Engineer: The target is the Tat pathway signal sequence domain protein from Alphaproteobacteria.

Target sequence: MPLRPFAATLALLLCSPALAQAPASAPASLVLELNALQPAEAGCRVTFLATNRLGGRLDRAAVELALFDAAGTIDRIVTLDFKDLSVDKTKVLQFELAGLQCDGLGRLLVNDITACEGAISPPTICLDALETSTRLDVDFGV

Starting minibinder: SFEDDFDPYEMQIFEYLLREFQEARRNGSPELDEIREALARFLYRHSKNKEEMREFMIENGIIPA

Backbone model:
Amino acid sequence: MPLRPFAATLALLLCSPALAQAPASAPASLVLELNALQPAEAGCRVTFLATNRLGGRLDRAAVELALFDAAGTIDRIVTLDFKDLSVDKTKVLQFELAGLQCDGLGRLLVNDITACEGAISPPTICLDALETSTRLDVDFGV
Amino acid sequence: SFEDDFDPYEMQIFEYLLREFQEARRNGSPELDEIREALARFLYRHSKNKEEMREFMIENGIIPA
């Protein structure tokens, strides 16, 4: 009878400190959707959906828009104050633009971000990470 | 010139802002500084020829000499 010696197997529990693998984050973005144009008594009511995916609260966001008519001619430049934008929350924003006919509008162009303030970095991130879309036959971009 | 880099939409934005600045200056508008800053930001963002742009802005009182 061959007696096999019981080898004490030293199980080295390699307990690596698990670096919690953060889920692959989507690229940071500020998402603006042109959602509606509605005739109003004094002009045109414009609806945006804004979603802050920048990873930090915006205490103030403001957007300077150039408006072009259906013939491609500039109508006006306006600044819209989106106020505060919470992280990952979609906010509905409505603005009434006096003397604007909704059906005459051909394109909205983001000319500048005039406020990009909050728990975000760098200060240029609102424009640099801006993503625009439209639900309408009106172009909306940068 | 520095405007050669503007596409047709950018050219219209430039002309609009320049006109608003000239009007505001002529009328002593309280919005003059806001319009001046908007015009300066636009030019810095879109002009590739920074020396011609700076000369234009100085000549037109958009920035100091």
């Amino acid at each position: 009878m061959p007696l096999r010696p019981f080898a004490a197997t030293l199980a080295l529990l390699l307990c690596s400190p698990a670096l919690a693998q953060a889920p692959a984050s989507a690229p940071a973005s500020l998402v603006l959707e042109l959602n509606a144009l509605q005739p109003a008594e004094a002009g045109c009511r414009v609806t945006f959906l804004a979603t802050n995916r920048l990873g930090g609260r915006l205490d103030r966001a403001a957007v300077e828009l150039a408006l072009f008519d259906a013939a491609g001619t500039i109508d006006r430049i306006v600044t819209l104050d989106f106020k505060d934008l919470s992280v990952d929350k979609t906010k509905v924003l409505q603005f009434e633009l006096a003397g604007l006919q909704c059906d005459g509008l051909g394109r909205l162009l983001v000319n500048d971000i005039t406020a990009c303030e909050g728990a975000i970095s760098p200060p240029t991130i609102c424009l640099d990470a801006l993503e625009t879309s439209t639900r309408l036959d009106v172009d909306f971009g940068v | 010139s520095f405007e050669d880099d503007f596409d047709p939409y950018e050219m219209q934005i430039f002309e609009y802002l320049l006109r608003e600045f000239q009007e505001a200056r002529r009328n002593g508008s309280p919005e003059l500084d806001e319009i001046r800053e908007a015009l300066a930001r636009f030019l810095y963002r879109h002009s590739k020829n920074k020396e011609e742009m700076r000369e234009f802005m100085i000549e037109n009182g958009i920035i100091p000499a």

Analyst: All structures and outcomes here are computed predictions, not measurements, and real binding may differ.

Engineer: The first step is Y9→H/R41→H. On binder helix 1, Y9 rests against target F68 and R107; on helix 2, R41 forms salt bridges with target E64 and D112. Is the prediction a stronger binder, a weaker one, or no change?

Analyst: A much weaker one, so the starting design remains the baseline. No reliable bound arrangement emerges. Histidine is shorter than either residue and mostly neutral, so it probably sacrifices both packing and charge pairing, though I can't separate the two changes.

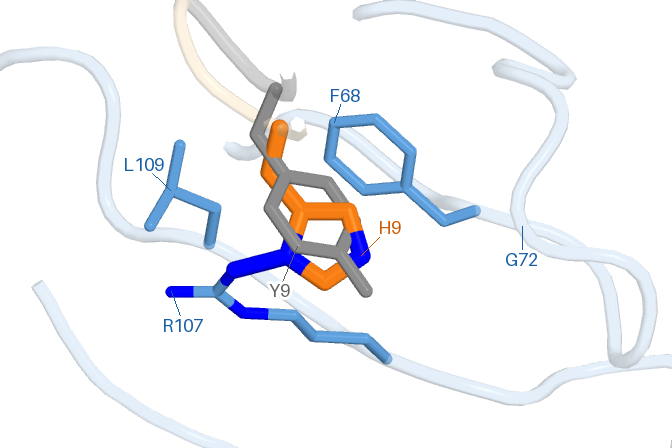
Binder Y9→H, with the old side chain in gray, the new in orange, and target F68, G72, R107 and L109 in blue. Here and below, any dashes link polar atoms that lie close in one sampled model; only those that persist from model to model count as bonds in the text.

Engineer: Binder L17, on helix 1, touches I77 on a target strand. Would L17→F likely compromise the binder's hold?

Analyst: Unlikely; the hold is predicted to tighten, and this becomes the baseline. F17 touches the same I77, and its larger ring may cover that hydrophobic side chain more fully.

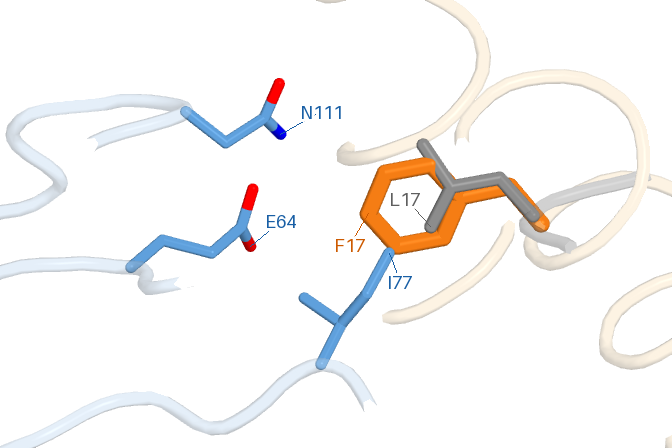
Binder L17→F beside target E64, I77 and N111.

Engineer: Y9→D/Q22→R replaces the tyrosine lying against target F68 and R107, plus a helix 1 glutamine with no lasting target contact. Is binding better, or not?

Analyst: Not better; it's predicted to be about the same, so neither change is kept. D9 still touches F68 and forms a salt bridge with R107, which may offset the loss of the ring. R22 stays off the interface.

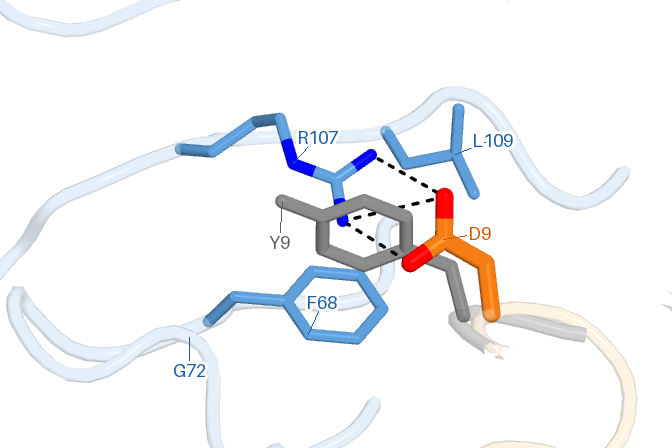
Binder Y9→D near target F68, G72, R107 and L109.

Engineer: I'm tempted to drop Y9→D alone, which removes that same ring from target F68 and R107. Would I miss a better binder?

Analyst: No, modelled binding is about level, and the baseline stands. D9 again touches F68 and pairs with R107, while binder I13 loses contact with F68. It looks like an even trade of packing for charge attraction.

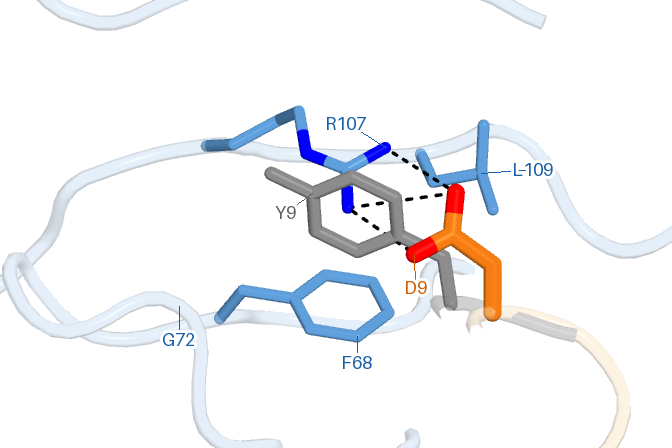
Binder Y9→D with target F68, G72, R107 and L109.

Engineer: Y9→D/I62→V changes the tyrosine at target F68 and R107 along with a binder loop residue outside the interface. Stronger, weaker, or no change?

Analyst: Essentially no change in predicted binding, so the pair is set aside. D9 makes the same contacts, and binder I13 again leaves F68. V62 doesn't engage the target, which may be why losing a carbon there matters little.

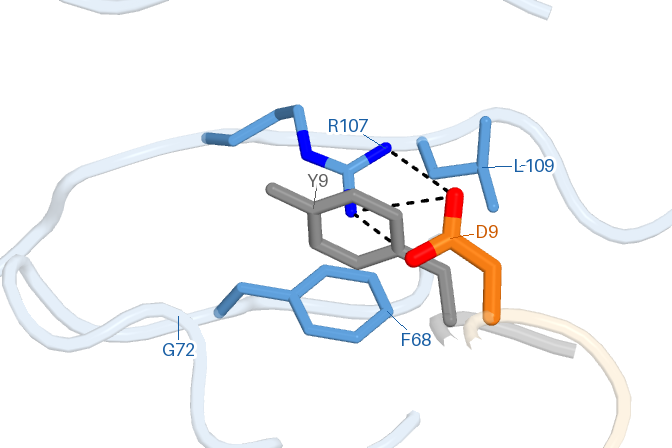
Target F68, G72, R107 and L109 around binder Y9→D.

Engineer: Would Q22→R alone compromise the hold, given that binder Q22 has no regular partner on the target?

Analyst: Unlikely; the computed hold stays about the same, as does the baseline. R22 finds no partner either, so its added charge seems to go unused.

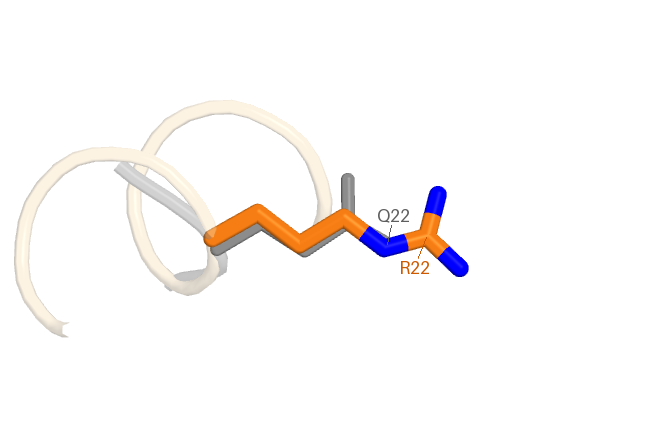
Binder Q22→R, with no target residue close enough to show.

Engineer: Y9→D/R26→A swaps the ring against target F68 and R107 and trims a helix 1 arginine that lies off the interface. Is binding better?

Analyst: No, it's expected to be roughly unchanged, and neither change carries forward. D9 touches F68 and bridges to R107, while A26 makes no persistent contact. The long side chain at binder position 26 appears dispensable here.

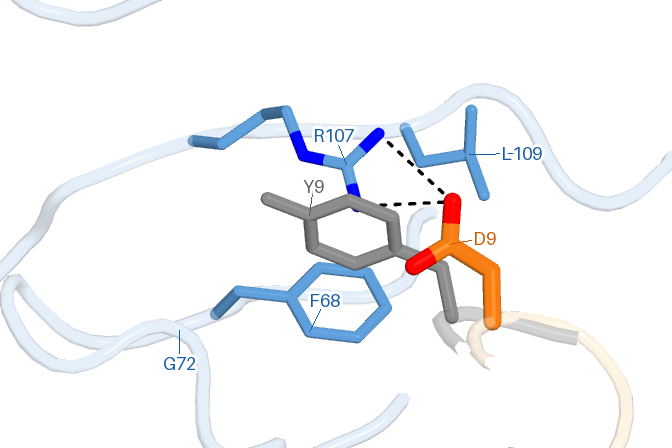
Binder Y9→D alongside target F68, G72, R107 and L109.

Engineer: D33→E/H46→V alters two residues on binder helix 2, neither in sustained contact with the target. Would dropping it mean missing a better binder?

Analyst: Yes, keep it; it's predicted to bind better and becomes the baseline. Neither new residue engages the target, but binder Y9 now reaches target L109, while binder R45 loses its packing and salt bridge with target D112. Those contacts don't readily explain the gain. An indirect effect on how the helices sit is possible, and neither change can be credited alone.

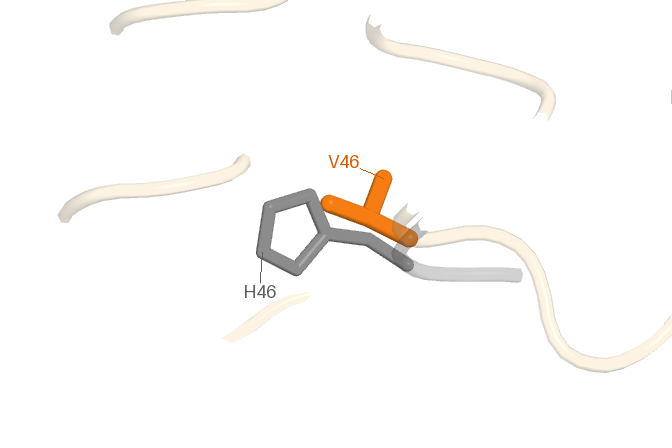
Binder H46→V, with no target residue near enough to draw.

Engineer: Binder Y9 now lies against target F68, R107 and L109, and E51 on helix 3 is outside the interface. Which bin does Y9→D/E51→P fall into: stronger, weaker, or no change?

Analyst: No appreciable change is predicted, so the baseline stays. D9 touches F68 and pairs with R107 but gives up L109, and binder I13 loses F68. The salt bridge may again balance the lost packing. P51 has no target partner.

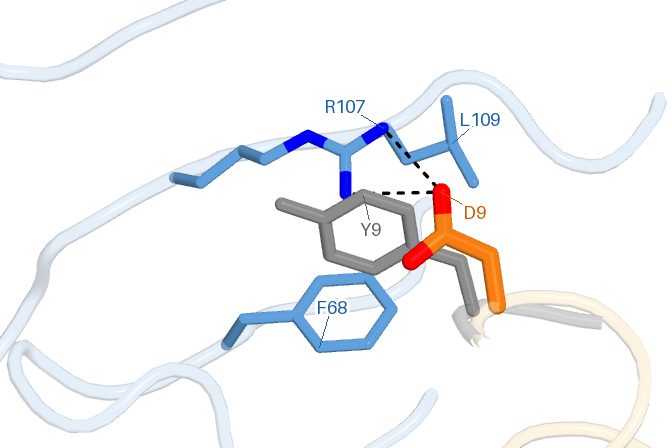
Binder Y9→D beside target F68, R107 and L109.

Engineer: Would I62→V by itself, at that noncontacting position in the binder's loop, loosen the hold?

Analyst: Unlikely; the modelled hold is much the same, and I62 stays. V62 remains off the interface. Binder R45 regains packing against target D112, apparently without much effect.

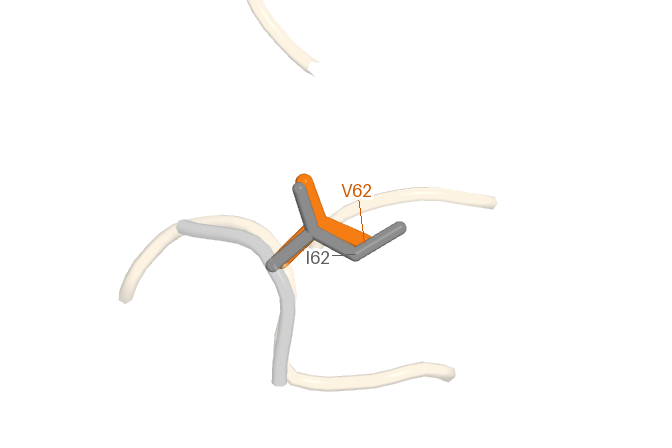
Binder I62→V, with no target residue within drawing range.

Engineer: Binder R54, on helix 3, has no stable contact with the target. Is binding better after R54→L, or not?

Analyst: Not better; predicted binding is about level, and the baseline holds. L54 doesn't engage the target either, so exchanging a charge for a hydrophobic group seems to offer nothing directly.

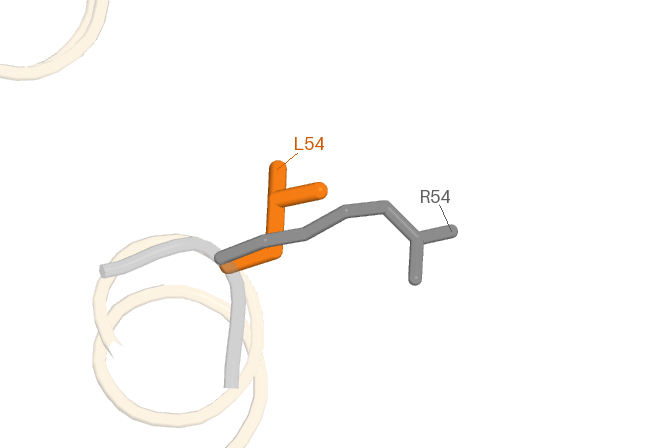
Binder R54→L, with no target residue close enough to appear.

Engineer: Binder F42, on helix 2, only grazes target N111. If I drop F42→A, do I miss an improvement?

Analyst: No, drop it; predicted binding declines sharply. A42 has no lasting target contact, and the decline comes even though binder R45 recovers its packing and salt bridge with target D112. Losing so slight a touch hardly explains this. I'd infer that the ring supports the binder's own core, holding the contact helices in position.

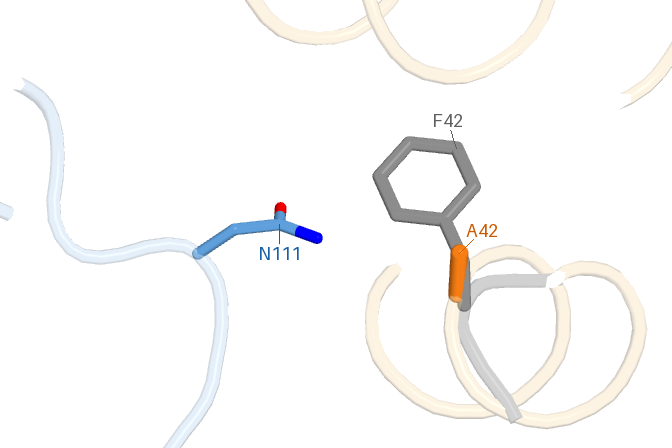
Binder F42→A near target N111.

Engineer: Binder R45, on helix 2, hydrogen bonds to both the backbone and side chain of target N111. Is R45→H stronger, weaker, or no change?

Analyst: Weaker in the prediction, so R45 stays. H45 keeps no regular target contact, and binder Y9 loses target L109. Histidine probably lacks the reach and the multiple hydrogen bond donors that let arginine grip N111.

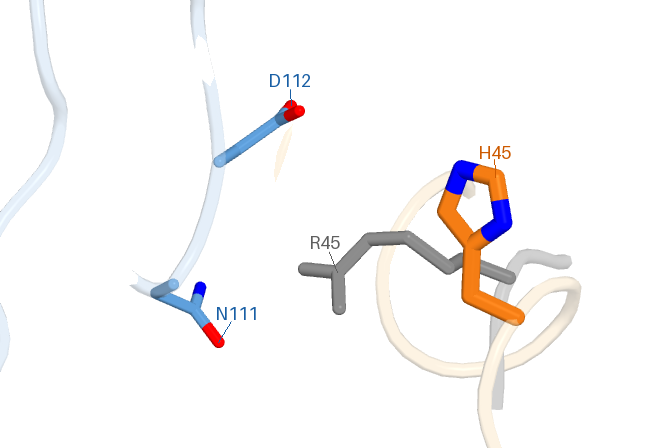
Binder R45→H with target N111 and D112.

Engineer: Y9→D/R54→L replaces the tyrosine touching target F68, R107 and L109, and the noncontacting arginine on helix 3. Would that compromise the hold?

Analyst: Unlikely; the hold is expected to tighten, and both changes enter the baseline. D9 bridges to R107 and this time touches L109 instead of F68. Binder R45 regains packing with target D112, while binder Q12 loses target T73 and binder I13 loses F68. L54 remains off the interface.

Neither change helps alone, although Y9→D alone is judged against an earlier baseline. Together they may let the binder settle so that D9 gets both the charge pair and L109, but the contacts don't show how L54 contributes.

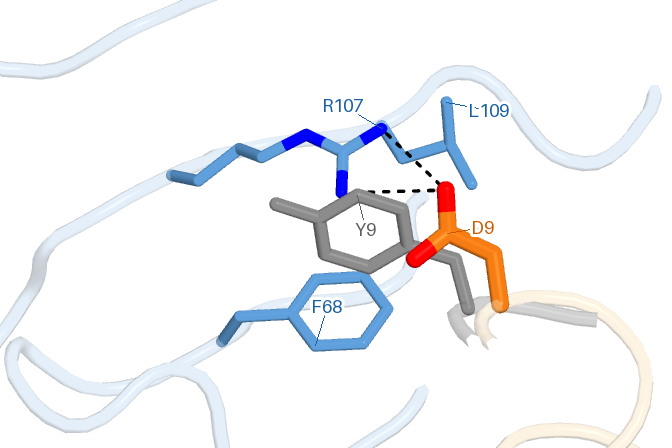
Target F68, R107 and L109 around binder Y9→D.

Engineer: Binder Y16, on helix 1, lies across target I74, R76 and I77. Is binding better after Y16→V?

Analyst: No, it's predicted to be worse, and Y16 stays. V16 touches both isoleucines but misses R76. Binder D9 also loses target L109, and binder R45 loses packing with target D112. Valine is probably too small to span the patch that the ring covers, and it is less suited to a helix.

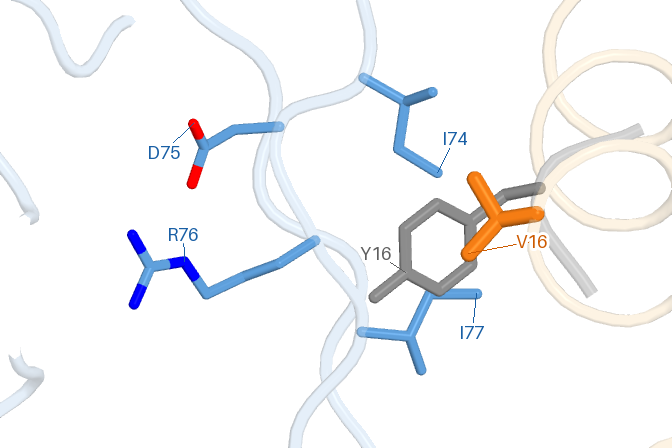
Binder Y16→V beside target I74, D75, R76 and I77.

Engineer: Binder F17 rests on target I77. Would leaving out F17→P cost me a better binder?

Analyst: No, leave it out; computed binding falls steeply. The binder docks differently, with P17 against target G55. Proline removes the aromatic surface and can't donate a backbone hydrogen bond, so it likely distorts helix 1, which carries much of the interface.

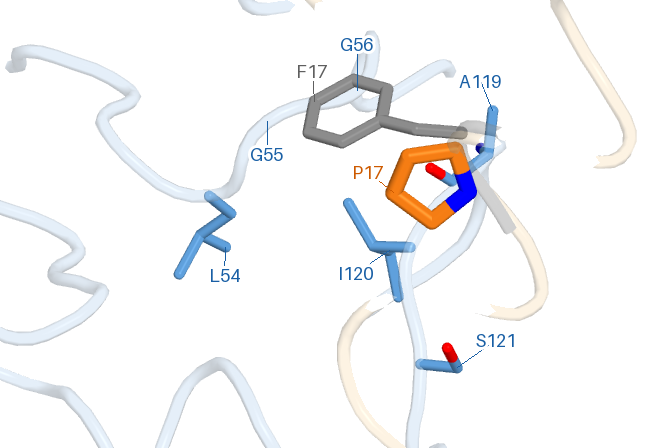
Binder F17→P, with the old binder overlaid on the new pose, near target L54, G55, G56, A119, I120 and S121.

Engineer: In the baseline, binder D9 pairs with target R107 and touches L109. Binder R45 hydrogen bonds to target N111 and has both packing and a salt bridge with D112. Is D9→E/R45→H stronger, weaker, or no change?

Analyst: Far weaker by prediction, so neither is kept. The binder shifts, with E9 pairing with R107 but touching target F68 instead of L109, and H45 disengaging. Binder Q12 loses F68, and binder I13 loses target A66. Losing the arginine anchor probably contributes, given the decline with R45→H alone.

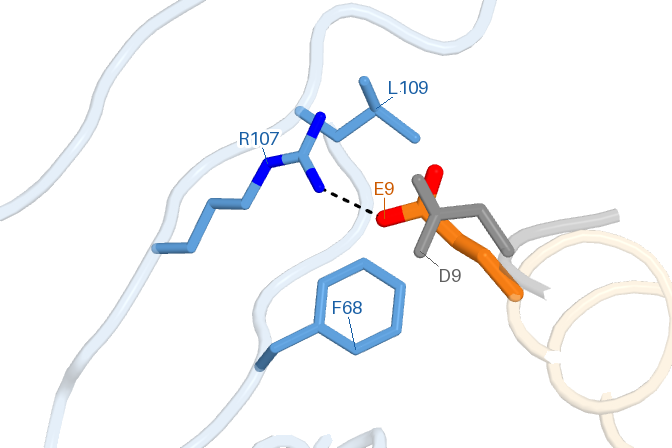
Binder D9→E near target F68, R107 and L109.

Engineer: Would D9→E alone, replacing the aspartate at target R107 and L109, compromise the hold?

Analyst: Yes, a weaker hold is predicted, so D9 stays. E9 keeps the salt bridge but trades L109 for target F68, which binder I13 also regains. With the charge unchanged, the extra length may fit less well. The decline is smaller than with R45→H added, suggesting that both changes hurt in that pair.

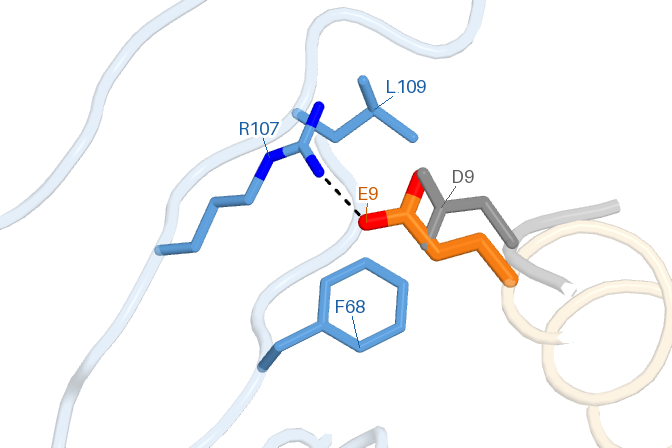
Binder D9→E with target F68, R107 and L109.

Engineer: Which design comes out best overall?

Analyst: The one carrying Y9→D/L17→F/D33→E/H46→V/R54→L. It's predicted to bind far better than the start, with a confidently modelled interface.

Final sequence: SFEDDFDPDEMQIFEYFLREFQEARRNGSPELEEIREALARFLYRVSKNKEEMLEFMIENGIIPA

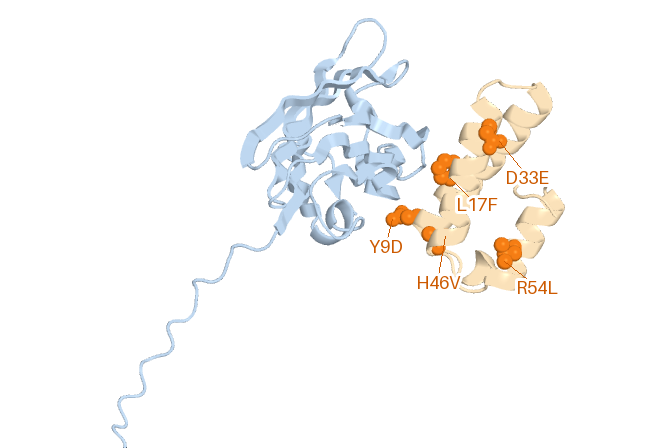
The final complex, with the target pale blue, the binder pale orange, and side chains that differ from the start as orange spheres.

Engineer: What does this target want from a binder?

Analyst: The predictions favor hydrophobic packing on its strands, supported by polar anchors. On binder helix 1, that means aromatic Y16 across target I74, R76 and I77, aromatic F17 on I77, and a short, acidic D9 at target R107 and L109, whose advantage over tyrosine appears only alongside binder L54. Binder Q12 hydrogen bonds to the backbone of target G72 and I74, and binder I13 sits against target A66, I77 and N111, though no step varies either.

On helix 2, they favor long, positive side chains: R45 for target N111 and D112, and probably R41 for target E64 and D112, although R41 is never changed alone. They also favor keeping the binder's bulky F42 and its E33/V46 pair, despite little or no direct contact.

They argue against shrinking binder Y16 or F42, putting proline at 17, lengthening D9 to glutamate, and using histidine at 45 or at 9 and 41 together.